The binder, a nanobody, covers a patch of strands and neighbouring loops on a SET domain-containing protein, a surface where aromatic and aliphatic side chains lie among polar and charged ones.

Target sequence: MYRPLPDGLTIKESNVQGLGLFATKDFDADIVLGIVHIQNKNFPHGYIRTALGAFYNHSEDPNCVNVKGFWHQLPVCYLKTIRTIKAGEELTAKYTLYKDFKE

Starting nanobody: QWQLVESGGGLVQAGGSLRLSCTASGFTFSDVDMGWYRQTAGNEREWVALINSLGGPYYADSVKGRFTISRDNAKNTVYLQMNSLKPEDTAVYYCTAWRYDEPRRRLTTYWGQGTPVTVSS

Here is the predicted structure of the unmutated complex.
């Protein structure tokens, strides 16, 4: 079954702006929530943005971080928690940490 | 204990070159993806280059064509060859290693202490 978001995540009205990404369960620190971008120079702007990548908001005091890395040999950007997250919290990251793929 | 030790930073004129090295210990180097980040004062670390465990490189657009990342698994060392340096490349450069434990969804990131690079105009 296809899932537009990884398990434990949902989209709701944000206190930050518009729609946002929210936890529906608790997460520990350092947990990968999913891939937000897949690097591919044959696509506009050099990447494919995933459904997860479309919904998290920017914050200057985030609870998540984007991490460049690889999924197998494929260059990707992950969204990862940086502290314990409780169900109901909005998940945010600071965009300037990963400048080359933000819009 | 996992350790990353950077070297090769310094002062260089614009248009010049530097080669950074990062020697790793405490893990099976050949299994690990590696990379370089940089940081200016008052700003967050920014991605520069990554290299997967099979040697596949990937670069930030700002350095593509000027910087080359490579690894020597026999020496547990990753390199960053920086050519055509610009004043905006001035930063502290950090070596990083990471491994994604996919079954546990845990990403562990390791950092060196950094090596400063200053590019004067």
């Amino acid at each position: 079954m296809y899932r537009p978001l990884p398990d434990g995540l949902t989209i709701k009205e944000s206190n930050v702006q518009g729609l946002g990404l929210f936890a529906t369960k608790d997460f520990d620190a350092d947990i990968v929530l999913g891939i937000v971008h897949i690097q591919n120079k044959n696509f506009p702007h050099g990447y494919i943005r995933t459904a997860l990548g479309a919904f998290y908001n920017h914050s200057e005091d985030p609870n998540c971080v984007n991490v460049k890395g690889f999924w197998h040999q494929l260059p990707v950007c992950y969204l990862k928690t940086i502290r314990t997250i409780k169900a109901g919290e909005e998940l945010t990251a600071k965009y300037t940490l990963y400048k080359d793929f933000k819009e | 204990q996992w350790q990353l030790v950077e070297s090769g930073g310094g002062l260089v004129q614009a248009g010049g070159s530097l080669r950074l090295s990062c020697t790793a210990s405490g893990f099976t180097f050949s299994d690990v993806d590696m990379g370089w980040y940089r940081q200016t004062a008052g700003n967050e670390r920014e991605w520069v280059a990554l290299i997967n465990s099979l040697g596949g490189p990937y670069y930030a657009d700002s350095v593509k064509g000027r910087f080359t990342i490579s690894r020597d698994n026999a020496k547990n060392t990753v390199y960053l060859q920086m050519n055509s340096l610009k004043p905006e490349d001035t930063a502290v450069y950090y070596c990083t290693a990471w491994r994604y434990d996919e079954p546990r969804r845990r990403l562990t990131t390791y950092w060196g202490q950094g090596t400063p690079v200053t590019v004067s105009s």

All structures and binding changes described here are computed, and none has been confirmed by measurement. Residues are numbered sequentially along each chain, without an antibody numbering scheme. Each variant is built on and compared with the working design, the best one so far.

## Variant 1: R106W

The CDR3 mutation R106W compromises predicted affinity. The binder's Arg106 hydrogen-bonds to the backbone of target Ala29. With tryptophan there, the complex cannot be modelled reliably, so the cause is uncertain, though the bulky ring may fit this loop poorly.

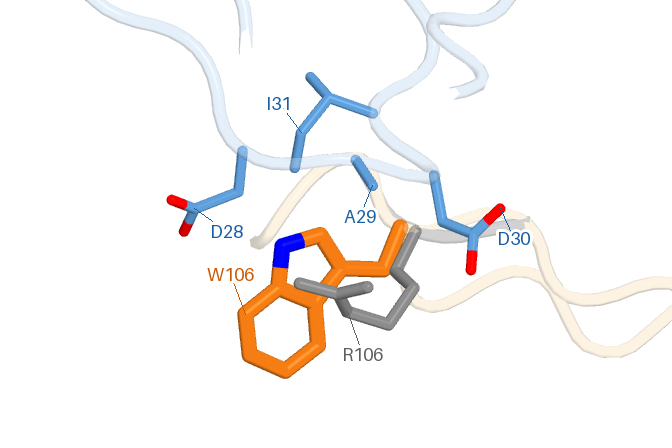
R106W beside target Ala29 and Asp30, with the old side chain in gray, the new one in orange and target residues in blue. Here and below, any dashes link polar atoms that lie close in one sampled model; some don't hold up in repeat predictions, and the text doesn't count them.

## Variant 2: L54D

Basically, L54D leaves predicted binding where it was. Leu54 in CDR2 rests against target Gln73, and aspartate hydrogen-bonds to the same residue. Glutamine offers both methylene groups and an amide, which may make this an even trade. Leu54 stays.

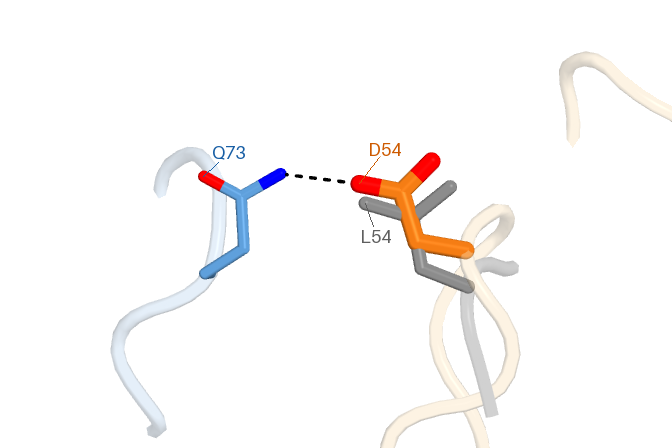
L54D next to target Gln73.

## Variant 3: R105L

Within CDR3, R105L decreases predicted affinity for the target. Arg105 holds the backbone of target Val32 through both its main chain and its side chain. Leucine cannot supply the side-chain hydrogen bond, a plausible cost, although the variant gives no dependable pose to check.

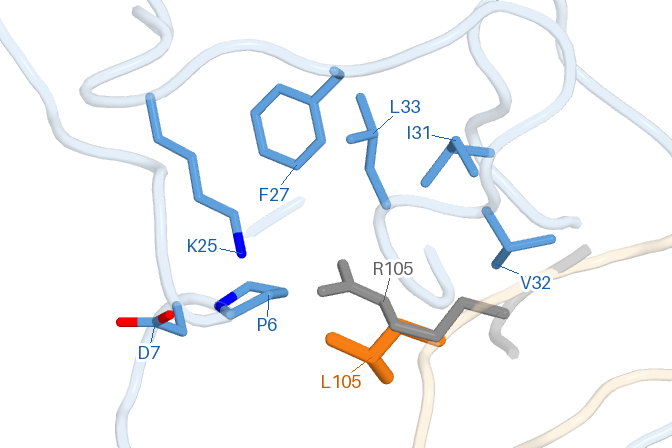
R105L with target Lys25, Ile31, Val32 and Leu33.

## Variant 4: N52G

Compared with the working design, the binder carrying N52G shows about the same predicted affinity. Asn52 in CDR2 lies against target Phe70, which glycine hardly reaches. The binder shifts: its Leu54 leaves target Gln73, while its Tyr58 picks up target Phe70 and the Gln73 backbone. These changes may cancel out, and the mutation is not kept.

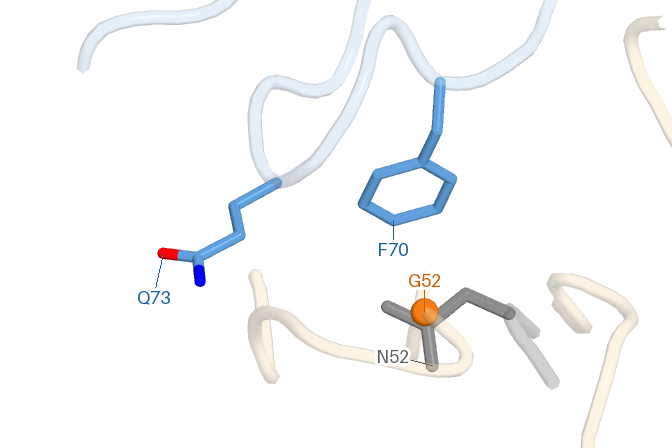
N52G near target Phe70 and Gln73.

## Variant 5: R106L

In sum, R106L is predicted to be neutral. The hydrogen bond to target Ala29 gives way to packing against target Asp30, and binder Tyr58 gains contact with target Phe70. Arginine's bond therefore seems replaceable in this setting, but with nothing gained overall, Arg106 remains.

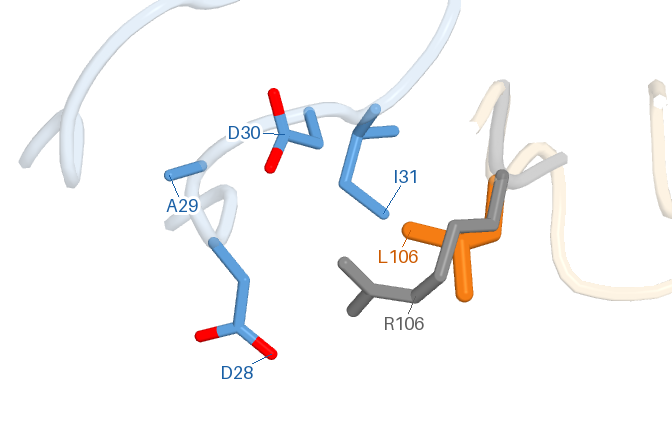
R106L alongside target Ala29 and Asp30.

## Variant 6: L107W

With L107W, predicted affinity is severely compromised. Leu107 in CDR3 nestles among target Val32, Val67 and Lys80, and its backbone bonds to that of target Asp30. Tryptophan may simply be too large for the space, but no trustworthy pose emerges to confirm this.

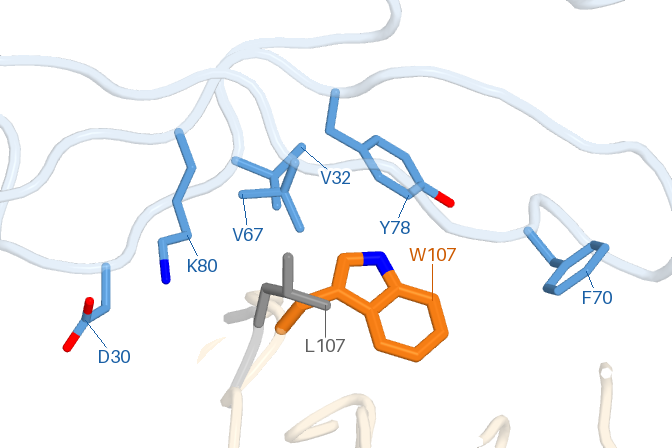
L107W laid onto the earlier design's pose, among target Asp30, Val32, Val67 and Lys80.

## Variant 7: Y58W

Basically, Y58W pushes predicted binding sharply upward. Tyr58 in CDR2 touches target Gln39 and Pro75 and hydrogen-bonds to the former. Tryptophan gives up that bond but keeps both neighbours and extends across target Lys68, Phe70 and Val76. Covering this largely nonpolar strand surface with a broad indole is apparently worth more than the hydroxyl's bond. Trp58 enters the working design.

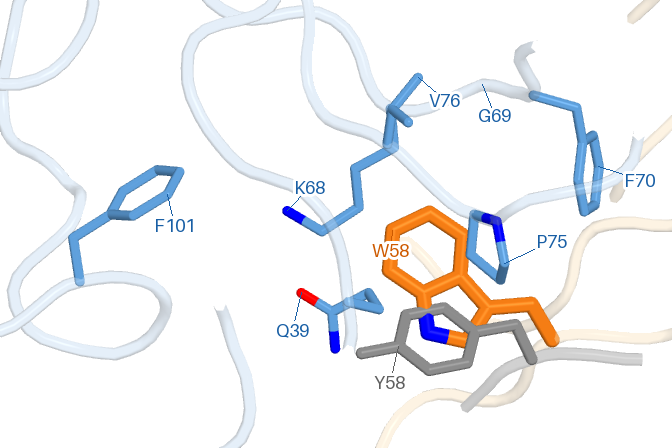
Y58W with target Gln39, Lys68, Phe70, Pro75 and Val76.

## Variant 8: W98F

Within CDR3, W98F increases the binder's predicted affinity. Trp98 only grazes target Val67 and Lys68, whereas phenylalanine settles against target Gly69 and Phe70, perhaps because the smaller ring can approach the strand more closely.

Other CDR3 contacts change too. Binder Glu102 gains a hydrogen bond to target Trp71 and binder Arg105 meets target Ile31, while binder Leu107 loses its packing with target Val32 and its backbone bonds to target Asp30 and Lys80. The benefit may come from this whole adjustment. Phe98 is carried forward.

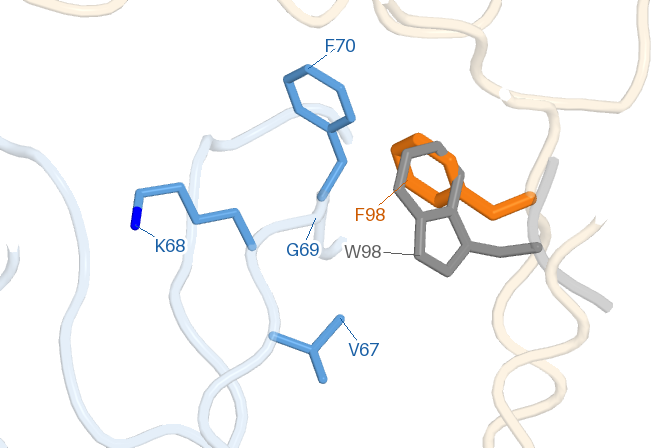
W98F beside the target strand from Val67 to Phe70.

## Variant 9: R105E

Against the working design, the binder carrying R105E shows a loss of predicted affinity. Arg105 sits near the like charge of target Lys25, so reversing it might seem helpful. But glutamate keeps only the main-chain pairing with target Val32, losing contact with target Ile31 and the side-chain bonds to the target backbone at Val32 and Leu33. A carboxylate cannot donate to backbone carbonyls, which probably outweighs any electrostatic relief.

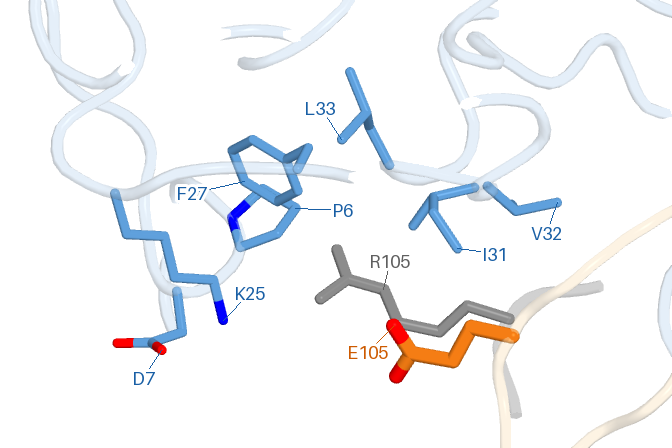
R105E with target Lys25, Ile31, Val32 and Leu33.

## Variant 10: S53T

Overall, S53T is a neutral change in the predictions. Ser53 in CDR2 just brushes target Gln73. Threonine hydrogen-bonds to it, and binder Asn52 gains a bond to it too. Such bonds may do little more than replace those made with water. Ser53 is retained.

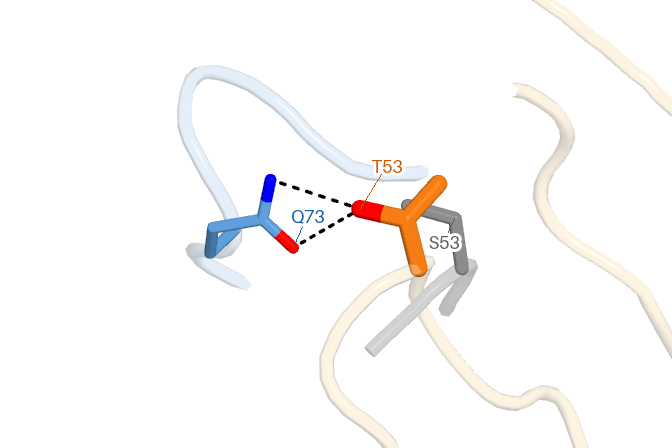
S53T next to target Gln73.

## Variant 11: W58L

Predicted affinity is compromised by W58L. Leucine still reaches target Phe70 and Pro75 but gives up Gln39, Lys68 and Val76, and binder Phe98 comes away from target Gly69 and Phe70. Hydrophobicity alone seems insufficient at position 58 without the breadth of the indole.

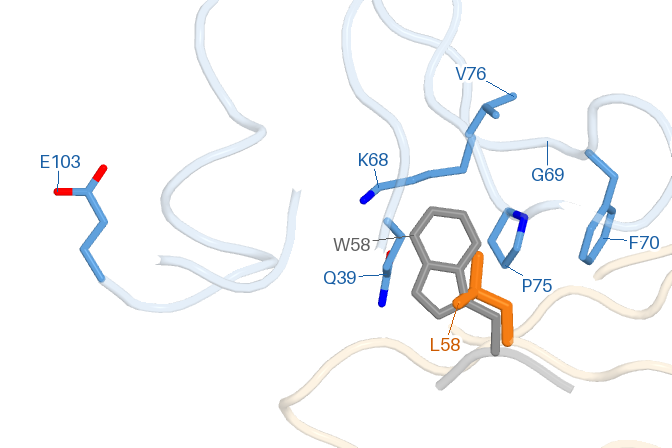
W58L among target Gln39, Lys68, Phe70, Pro75 and Val76.

## Variant 12: R106W

Applied now alongside Trp58 and Phe98, R106W pushes predicted binding downward. Here binder Arg106 forms a salt bridge with target Asp30, bonds to the target backbone at Ala29 and Asp30, and leans on target Ile31. Tryptophan keeps only the Ile31 contact, and binder Phe98 and Tyr100 lose packing as well. Since leucine was tolerated earlier, the ring's bulk may matter as well as the missing polar contacts.

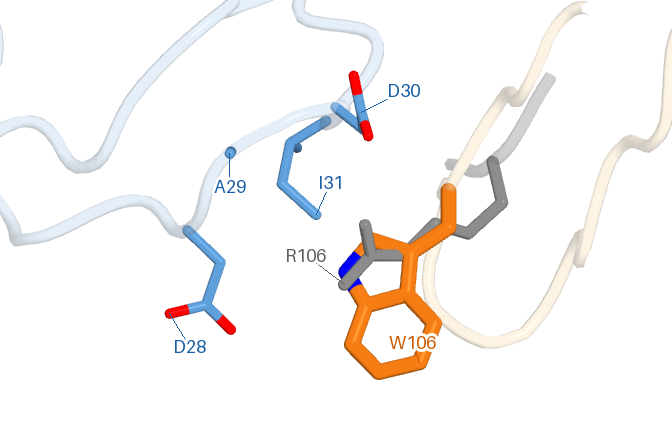
R106W beside target Ala29, Asp30 and Ile31.

## Variant 13: Y100L

Within CDR3, Y100L lowers expected affinity for the target. Leucine touches target Val32 and Tyr78 just as tyrosine does, so the local contacts do not explain the drop. Binder Glu102 does lose its hydrogen bond to target Trp71, suggesting that the aromatic ring may help position the loop.

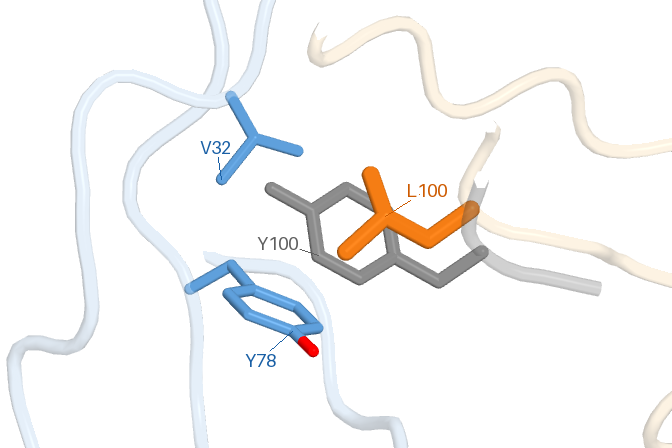
Y100L against target Val32 and Tyr78.

## Variant 14: R105Q

Relative to the working design, the binder carrying R105Q shows essentially no change in predicted affinity. Glutamine loses the bond to target Leu33 but preserves the packing with target Ile31 and both main-chain and side-chain bonding to target Val32. Read with the leucine and glutamate variants, this suggests that a hydrogen-bond donor matters more here than a positive charge. Arg105 stays.

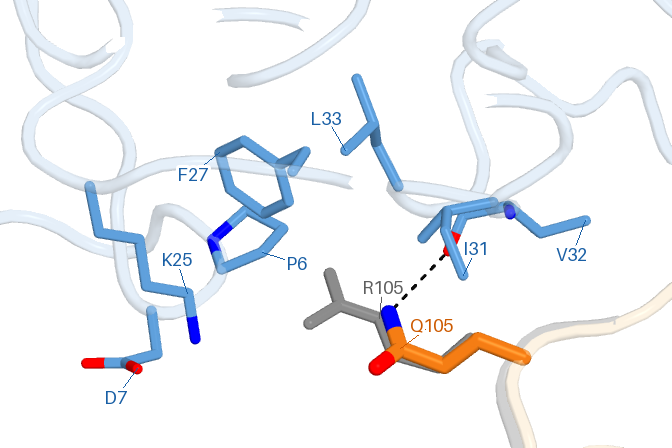
R105Q with target Lys25, Ile31, Val32 and Leu33.

## Variant 15: V32Y

In sum, V32Y in CDR1 is a predicted improvement. Neither the binder's own Val32 nor the tyrosine replacing it makes lasting contact with the target. Elsewhere, binder Asp61 gains a salt bridge to target Lys102, and binder Tyr100 meets target Trp71. The effect is presumably indirect, by a route the contacts do not reveal. Tyr32 joins the working design.

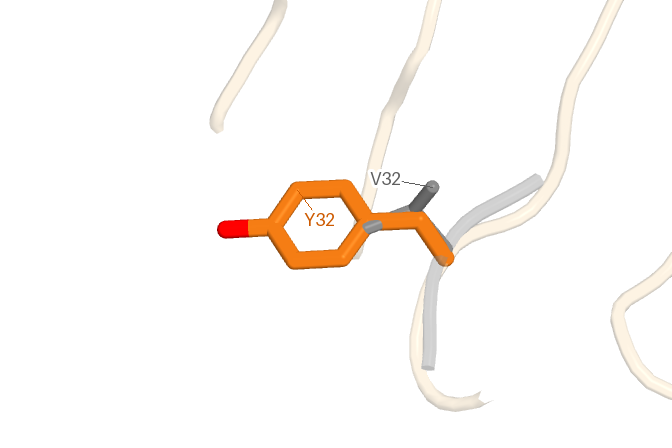
V32Y on the binder, with no target residue close enough to be drawn.

## Variant 16: W58Y

The reversion W58Y leaves predicted affinity compromised. Tyrosine recovers its hydrogen bond to target Gln39 and still touches target Phe70 and Pro75, but it no longer covers Lys68 or Val76. The salt bridge from binder Asp61 to target Lys102 also disappears. Again, coverage appears to count for more than the hydrogen bond.

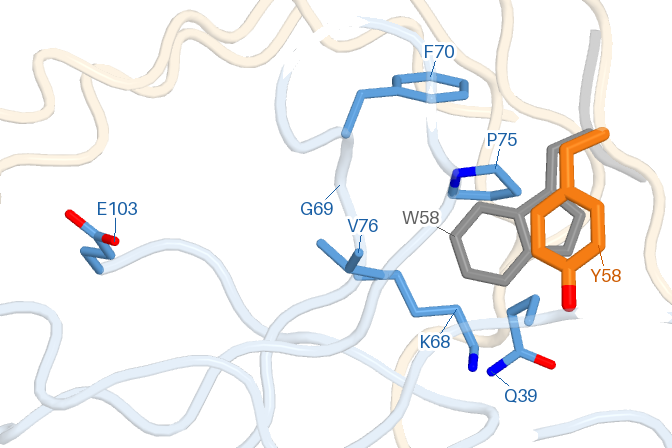
W58Y with target Gln39, Lys68, Phe70, Pro75 and Val76.

## Variant 17: L50D

Basically, L50D drives predicted binding steeply downward. Leu50 in CDR2 lies against target Lys68 and Phe70. Aspartate touches only Phe70 and forms no salt bridge with the lysine. The binder shifts, its Trp58 slips off target Lys68 and Val76, and its Asp61 parts from target Lys102. The likely trouble is a charge stripped of water where the target offers nonpolar packing.

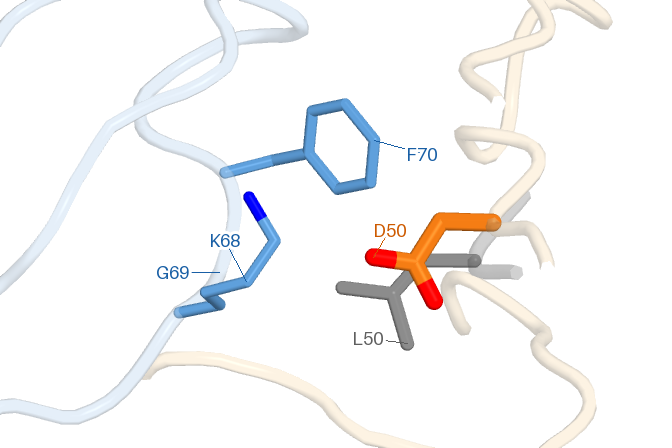
L50D beside target Lys68, Gly69 and Phe70.

## What the target wants

The best design carries V32Y, Y58W and W98F. It is predicted to bind far better than the start, and its interface is modelled with confidence.

Final sequence: QWQLVESGGGLVQAGGSLRLSCTASGFTFSDYDMGWYRQTAGNEREWVALINSLGGPWYADSVKGRFTISRDNAKNTVYLQMNSLKPEDTAVYYCTAFRYDEPRRRLTTYWGQGTPVTVSS

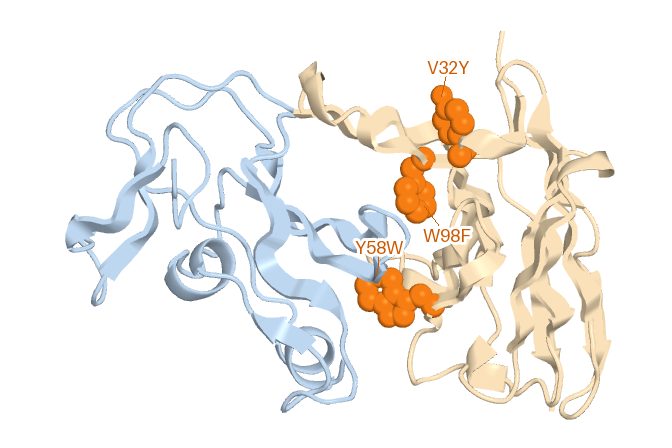
The whole final complex, with the target in pale blue, the binder in pale orange and side chains that differ from the start as orange spheres.

The predictions favor broad nonpolar coverage of the target strands around Lys68, Phe70, Pro75 and Val76. On the binder, that means tryptophan over tyrosine or leucine at 58, leucine at 50, and phenylalanine over tryptophan at 98. Tyrosine is preferred at binder positions 100 and 32, apparently for indirect reasons.

Along the target stretch from Ala29 to Leu33, they favor hydrogen bonds to the backbone. Binder position 105 does best with a donor, arginine or glutamine, and arginine suits 106, although leucine is tolerated there in the starting design. Binder positions 52 to 54, near target Gln73, are indifferent to the mutations tried.

The changes to avoid in the binder are, above all, aspartate at 50 and tryptophan at 107, followed by tryptophan at 106, leucine or glutamate at 105, and smaller side chains at 58 or 100.